Mutations in a minibinder against a Sphingomonas SGNH/GDSL hydrolase family protein

The target was an SGNH/GDSL hydrolase family protein from Sphingomonas: MLDCLLLGDSIATGIAAVLNAGGPICAVAARVGAGSGELAAQIAKAGPYPVTIVSMGTNDKRGSTGLDTNLANARMALGRARVLWVLPYDRRAAYSVTQVAFRFGDELIDLAGFATRDRIHPASYREVAAALPK

The starting design was a minibinder of 63 residues: SDENSPVIDLGDPARGYPRLVRLLERWLAWFEANDPGEPINKRIIRSLRAQIRGLKRAIRAAQ

The two are predicted to dock like this:
Amino acid sequence: MLDCLLLGDSIATGIAAVLNAGGPICAVAARVGAGSGELAAQIAKAGPYPVTIVSMGTNDKRGSTGLDTNLANARMALGRARVLWVLPYDRRAAYSVTQVAFRFGDELIDLAGFATRDRIHPASYREVAAALPK
Amino acid sequence: SDENSPVIDLGDPARGYPRLVRLLERWLAWFEANDPGEPINKRIIRSLRAQIRGLKRAIRAAQ
Repeated sequence: MLDCLLLGDSIATGIAAVLNAGGPICAVAARVGAGSGELAAQIAKAGPYPVTIVSMGTNDKRGSTGLDTNLANARMALGRARVLWVLPYDRRAAYSVTQVAFRFGDELIDLAGFATRDRIHPASYREVAAALPK
Repeated sequence: SDENSPVIDLGDPARGYPRLVRLLERWLAWFEANDPGEPINKRIIRSLRAQIRGLKRAIRAAQ
């Protein structure tokens, strides 16, 4: 049985690669390019985990409806899991993710505190992974 | 609960809310400097201002 679950987009896959480098620690249901509409399917496929790390928002198009609703629905589906949200570099998407984290009393980490190579991805996934709670 | 950790725990209001206020203040500044007249950004700015005020009240009430 694995200790954690990675949901979301390419940022989640990058973090997962570092966390799993020494052998499988976390299940990964994330997909490169995933928008928030995919979270429900990722959760249904993965099943329950005590710790879940979610990166989402950067692939939701500006002006699209649904990011806030999709995040809230995903969070409700995760139930009593300990949830850590990874805020994207995009400040508008980061705002939406912060609102769900605040509403549900979750943990968050802001990628804006980490160097980026292209304004979407962190320059070092090792630095991000090292900052996560144990 | 390491104060130097970049992780903010919003399930612990005493430690998390002051850190959240600082984060929201940086976003408010960003939105005010980046297309503040755009309708979506105006809504976010209003929401951020209200949220910051409410959080500051909650922090004070917990003292």

All structures and outcomes described here were computed, and none was measured.

With the starting design as the baseline, the first trial, Trp30 to Tyr, left predicted affinity about the same. In the binder's first helix, Trp30 lay against the target's Arg91, and tyrosine did likewise. Either flat ring can rest along an arginine side chain, so the larger one apparently offered no advantage. The mutation was not kept.

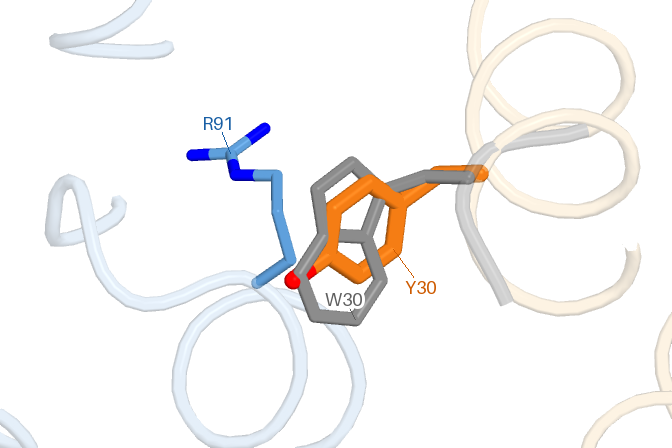
Trp30 to Tyr beside the target's Arg91, with the old side chain in gray, the new one in orange and the target in blue. Throughout, dashed lines are the polar contacts of just the one model drawn; the text goes by what most predictions agree on, which may be fewer bonds.

The second trial paired Leu10 to Phe with Leu55 to Met, and the effect was a large drop in predicted affinity. In the loop preceding the first helix, either residue at position 10 touched the target's Ala101, Phe102, Gly105 and Leu108 and formed a backbone hydrogen bond with its Asp106. In the second helix, methionine preserved leucine's contact with the target's Phe102. These unchanged contacts did not reveal which mutation was responsible, and both were discarded.

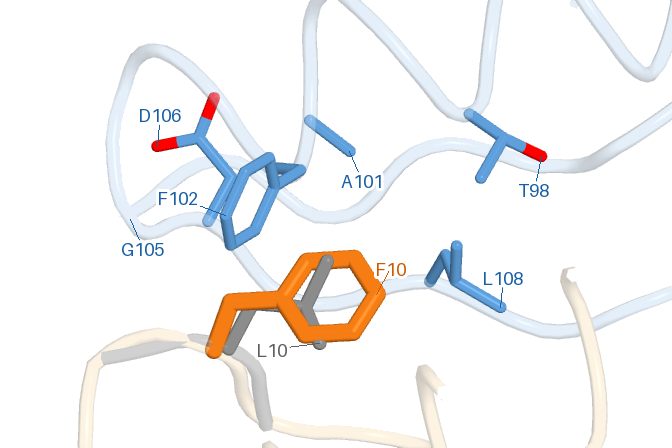
Leu10 to Phe among the target's Ala101, Phe102, Gly105, Asp106 and Leu108.

The binder carrying Phe31 to Met roughly matched the starting design in predicted binding. Phe31, in the first helix, had rested on the target's Arg92, whereas methionine found no lasting partner. The binder's Trp30 also parted from the target's Arg91, and its Ile44 and Ser47 from the target's Tyr95. These contacts seemed dispensable, but without a gain, Phe31 stayed.

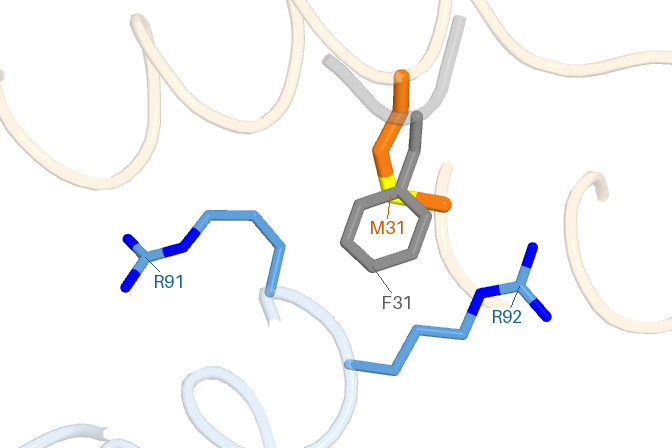
Phe31 to Met near the target's Arg91 and Arg92.

When Leu10 to Phe was made alone, predicted affinity fell steeply, enough to account for the second trial's result. Phenylalanine again kept leucine's neighbors and backbone hydrogen bond, and the binder's Leu23 even gained a contact with the target's Leu108. The contacts did not explain the loss, although a broad, rigid ring may have fitted this site less well than a smaller, branched side chain. Leu10 was retained.

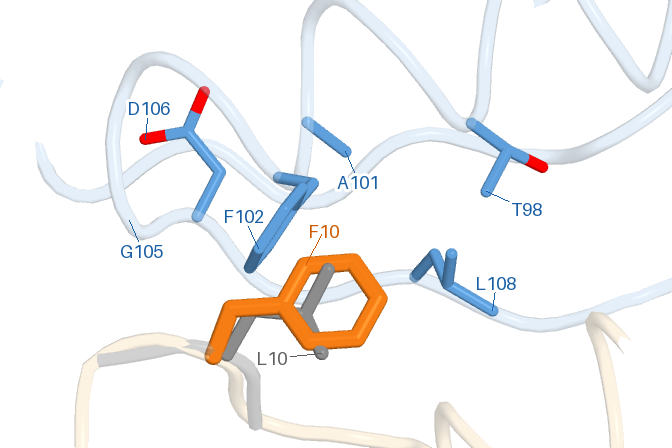
Leu10 to Phe with the target's Thr98, Ala101, Phe102, Gly105, Asp106 and Leu108.

Relative to the starting design, Gln51 to Asp held predicted affinity near baseline. From the second helix, glutamine had hydrogen bonded to the target's Gln99. The shorter aspartate bonded to the target's Tyr95 instead, while the binder's Ser47 lost its own hydrogen bond to that tyrosine and simply leaned against it. One polar arrangement appeared about as good as the other, and the mutation was set aside.

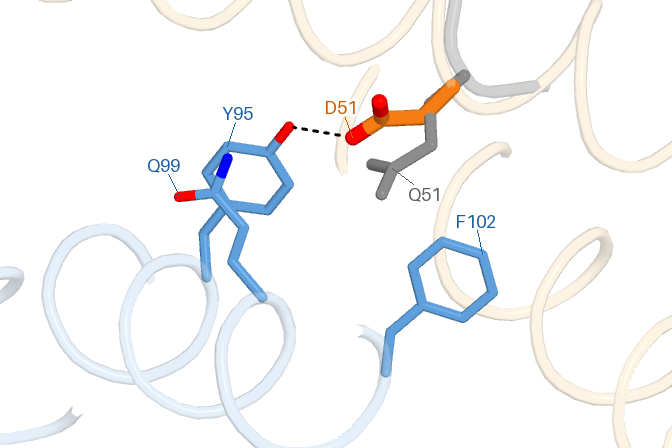
Gln51 to Asp beside the target's Tyr95, Gln99 and Phe102.

Ile8 to Phe and Gly11 to Val, made together, greatly lowered predicted affinity. Both original loop residues had formed hydrogen bonds from backbone to backbone, Ile8 with the target's Leu108, against which it also nestled, and Gly11 with the target's Gly105. The mutant could not be placed reliably on the target, so its contacts were unknown. Added bulk may have disturbed the close pairing of the chains, but neither mutation could be singled out, and neither was kept.

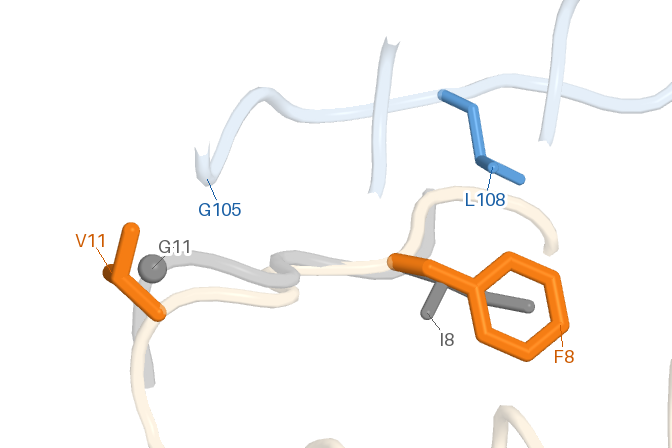
Ile8 to Phe and Gly11 to Val with the target's Gly105 and Leu108.

A variant bearing Leu48 to Arg was predicted to bind about as well as the starting design. Leucine, in the second helix, lay against the target's Tyr95, and arginine maintained that contact while adding a hydrogen bond to it. Meanwhile the binder's Trp27 left the target's Leu87, Ala94 and Thr98 and bonded to the backbone of its Arg91. Polar gains may have balanced lost packing, and Leu48 remained.

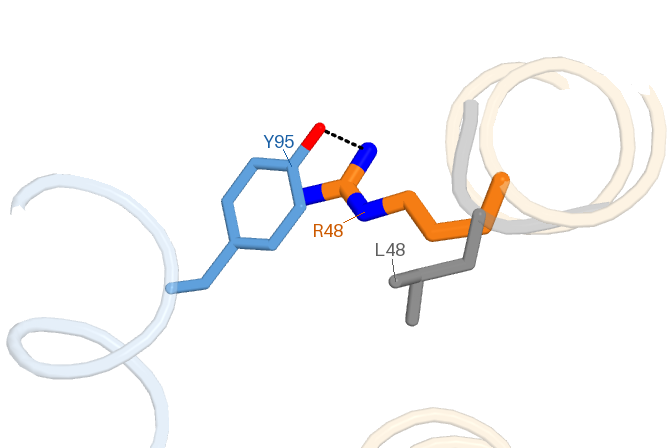
Leu48 to Arg beside the target's Tyr95.

With Gly11 to Ala and Leu20 to Arg, affinity was expected to decrease sharply. Alanine preserved the loop's backbone bond to the target's Gly105. In the first helix, arginine touched the target's Phe102 as leucine had, and also hydrogen bonded to its backbone. Among other shifts, the binder's Tyr17 lost Phe102 while its Leu23 and Leu24 reached it. A charge in this nonpolar cluster could have been costly, as could a side chain at position 11, but the trial did not separate them. Both were dropped.

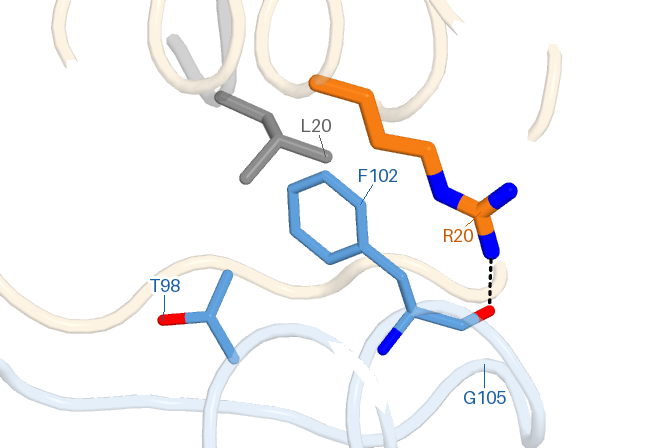
Leu20 to Arg near the target's Thr98, Phe102 and Gly105.

Against the starting design, still the best design so far, Gly11 to His lowered predicted affinity. The backbone hydrogen bond to the target's Gly105 survived, so no lost contact explained the result. Glycine permits backbone angles and close approaches that are difficult for other residues, and the loop may have needed that freedom. This would also fit the earlier pairs containing valine and alanine. Gly11 stayed.

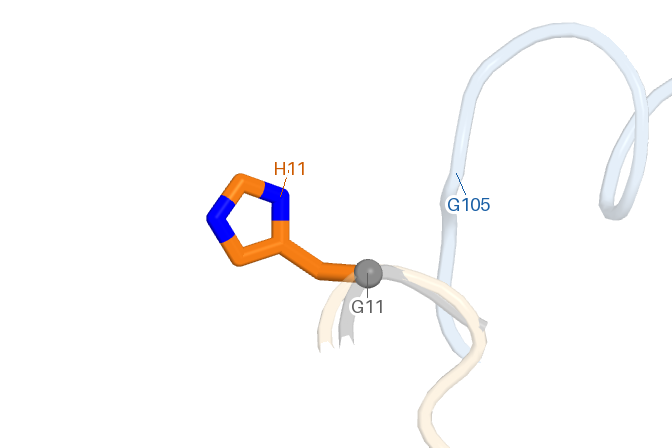
Gly11 to His beside the target's Gly105.

The effect of Gln51 to Leu was to leave predicted affinity essentially unchanged. Leucine gave up the hydrogen bond to the target's Gln99 and settled against its Tyr95 and Phe102, while the binder's Ser47 made further contact with Tyr95. Nonpolar contact with these rings apparently replaced the polar bond without improving on it, and the mutation was not adopted.

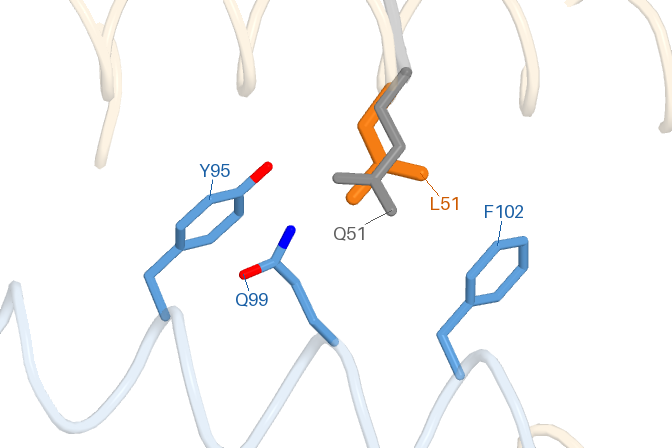
Gln51 to Leu with the target's Tyr95, Gln99 and Phe102.

The binder carrying Leu23 to Phe underperformed the best design so far in predicted binding. Leucine, in the first helix, had only grazed the target's Leu87, Leu108 and Asp110, and phenylalanine pressed against them all. Fuller contact was therefore no guarantee of improvement. The ring may have crowded the site or screened the charge of Asp110 from water. Leu23 was retained.

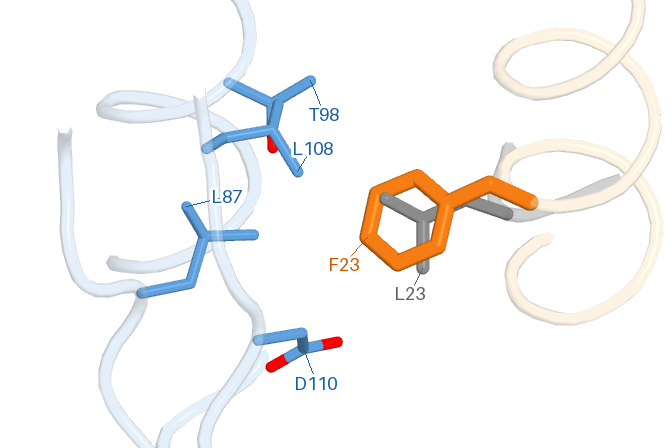
Leu23 to Phe among the target's Leu87, Thr98, Leu108 and Asp110.

When Glu38 to Asp was combined with Gln51 to Trp, predicted affinity increased. In the loop between the binder's helices, the shorter acid exchanged a salt bridge with the target's Arg62 for one with its Arg92. Tryptophan replaced glutamine's hydrogen bond with broad contact across the target's Tyr95, Thr98, Gln99 and Phe102. Either the relocated charge pair or the large ring on this partly aromatic surface could have helped. Both mutations were carried forward in what became the best design so far.

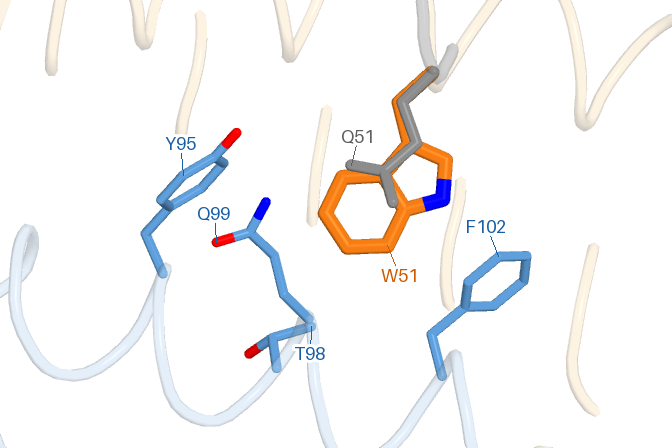
Gln51 to Trp with the target's Tyr95, Thr98, Gln99 and Phe102.

With that design as the baseline, Ile40 to Thr together with Leu55 to Met kept predicted affinity level. Both positions, in the second helix, held their target partners, Arg92 and Phe102 respectively. The binder's Asp38 added a salt bridge to the target's Arg62 and its Asn41 a hydrogen bond to Arg92, while its Trp27 and Ile44 lost touch with the target's Arg91 and Arg92 respectively. These changes may have offset each other, and neither mutation was kept.

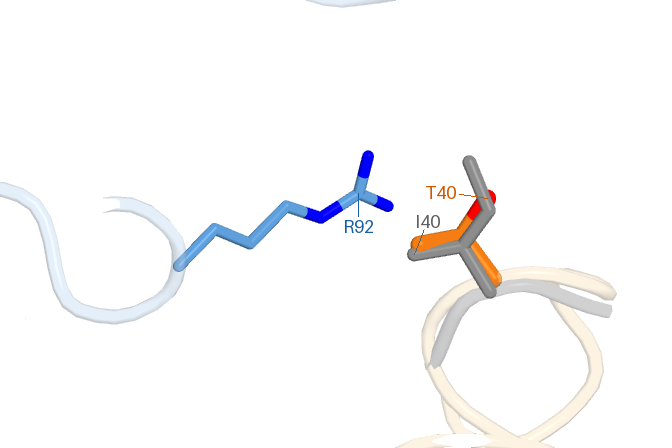
Ile40 to Thr beside the target's Arg92.

The next trial, Trp27 to Met, raised predicted affinity above that of the best design so far. From the first helix, tryptophan had spread over the target's Leu87, Arg91, Ala94, Tyr95 and Thr98. Methionine touched only Ala94 and Tyr95, and the binder's Leu23 now settled against the target's Leu87. A slimmer, flexible side chain may have let the helix seat more comfortably despite covering less of the target itself. Met27 was carried forward with Asp38 and Trp51.

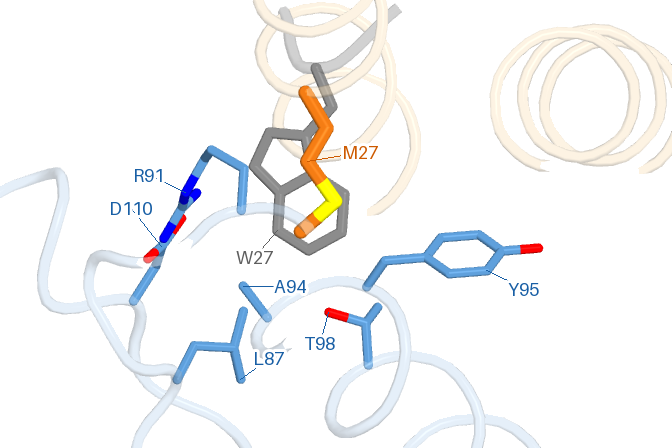
Trp27 to Met among the target's Leu87, Arg91, Ala94, Tyr95 and Thr98.

A version of this binder with the reversal Trp51 to Gln roughly equaled the best design so far in predicted binding. Glutamine surrendered the ring's broad contact and restored the hydrogen bond to the target's Gln99, with small rearrangements around its Arg92 and Tyr95. Tryptophan thus seemed unnecessary here, hinting that Asp38 had contributed to the earlier gain, although Asp38 was never tried alone and Met27 had since been added. Trp51 stayed.

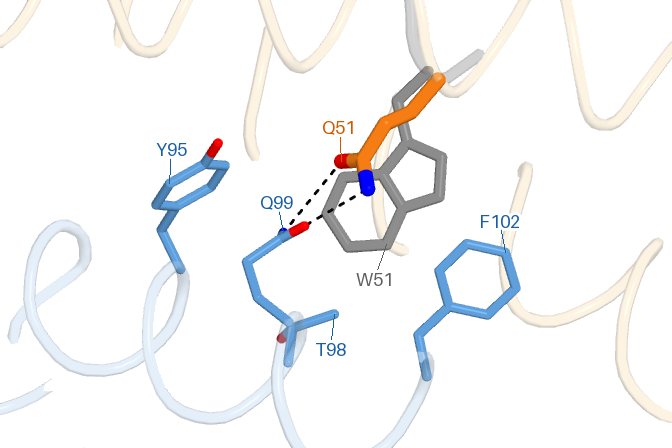
Trp51 to Gln with the target's Tyr95, Thr98, Gln99 and Phe102.

With Ile40 to Thr alone, affinity was expected to stay about where it was in the best design so far. Threonine, branched like isoleucine but smaller and polar, still lay against the target's Arg92. The binder's Asn41 gained a hydrogen bond to that arginine as its Ile44 lost contact with it. Arginine offers both a hydrocarbon stem and a polar tip, which may explain the tolerance. Ile40 was retained.

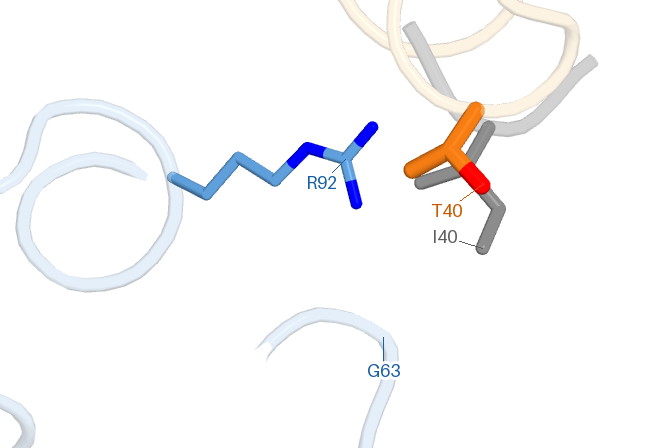
Ile40 to Thr near the target's Gly63 and Arg92.

The best design overall carried Trp27 to Met, Glu38 to Asp and Gln51 to Trp. Its interface was modelled with confidence, and it was predicted to bind far better than the starting design.

Its sequence was: SDENSPVIDLGDPARGYPRLVRLLERMLAWFEANDPGDPINKRIIRSLRAWIRGLKRAIRAAQ

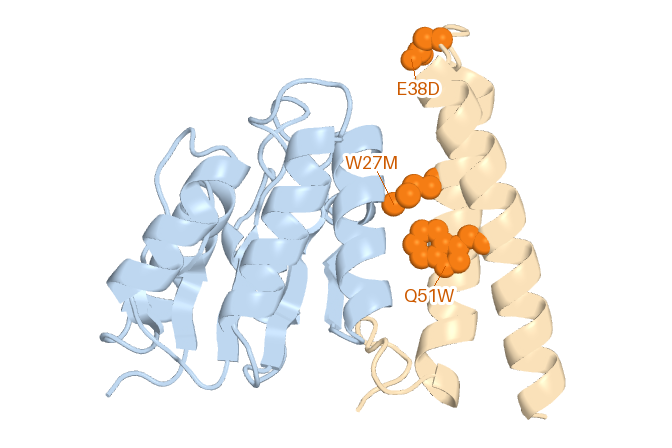
The whole final complex, with the target in pale blue, the binder in pale orange and the binder's Met27, Asp38 and Trp51 as orange spheres.

The predictions favored a binder whose loop, from Pro6 to Gly11, ran closely along the target, with Ile8, Leu10 and Gly11 bonded to the backbone of the target's Leu108, Asp106 and Gly105. This stretch appeared least tolerant, preferring leucine at position 10 and glycine at 11. The binder's Leu10, Tyr17, Leu20 and Leu55 formed a largely nonpolar cluster around the target's Phe102. Against the target's Ala94 and Tyr95, position 27 was better served by flexible methionine than by tryptophan. Aspartate at 38, facing the target's Arg92, was favored together with tryptophan at 51, although position 51 accepted polar and nonpolar side chains alike. The single mutations tried at binder positions 30, 31, 40 and 48 made little difference.

The predictions disfavored phenylalanine at binder positions 10 and 23 and histidine at 11. They also weighed against Phe8 with Val11 and Ala11 with Arg20, which were judged only as pairs. Overall, they suggested preserving the loop and choosing side chains for fit, since extra bulk and extra contacts did not reliably improve predicted binding.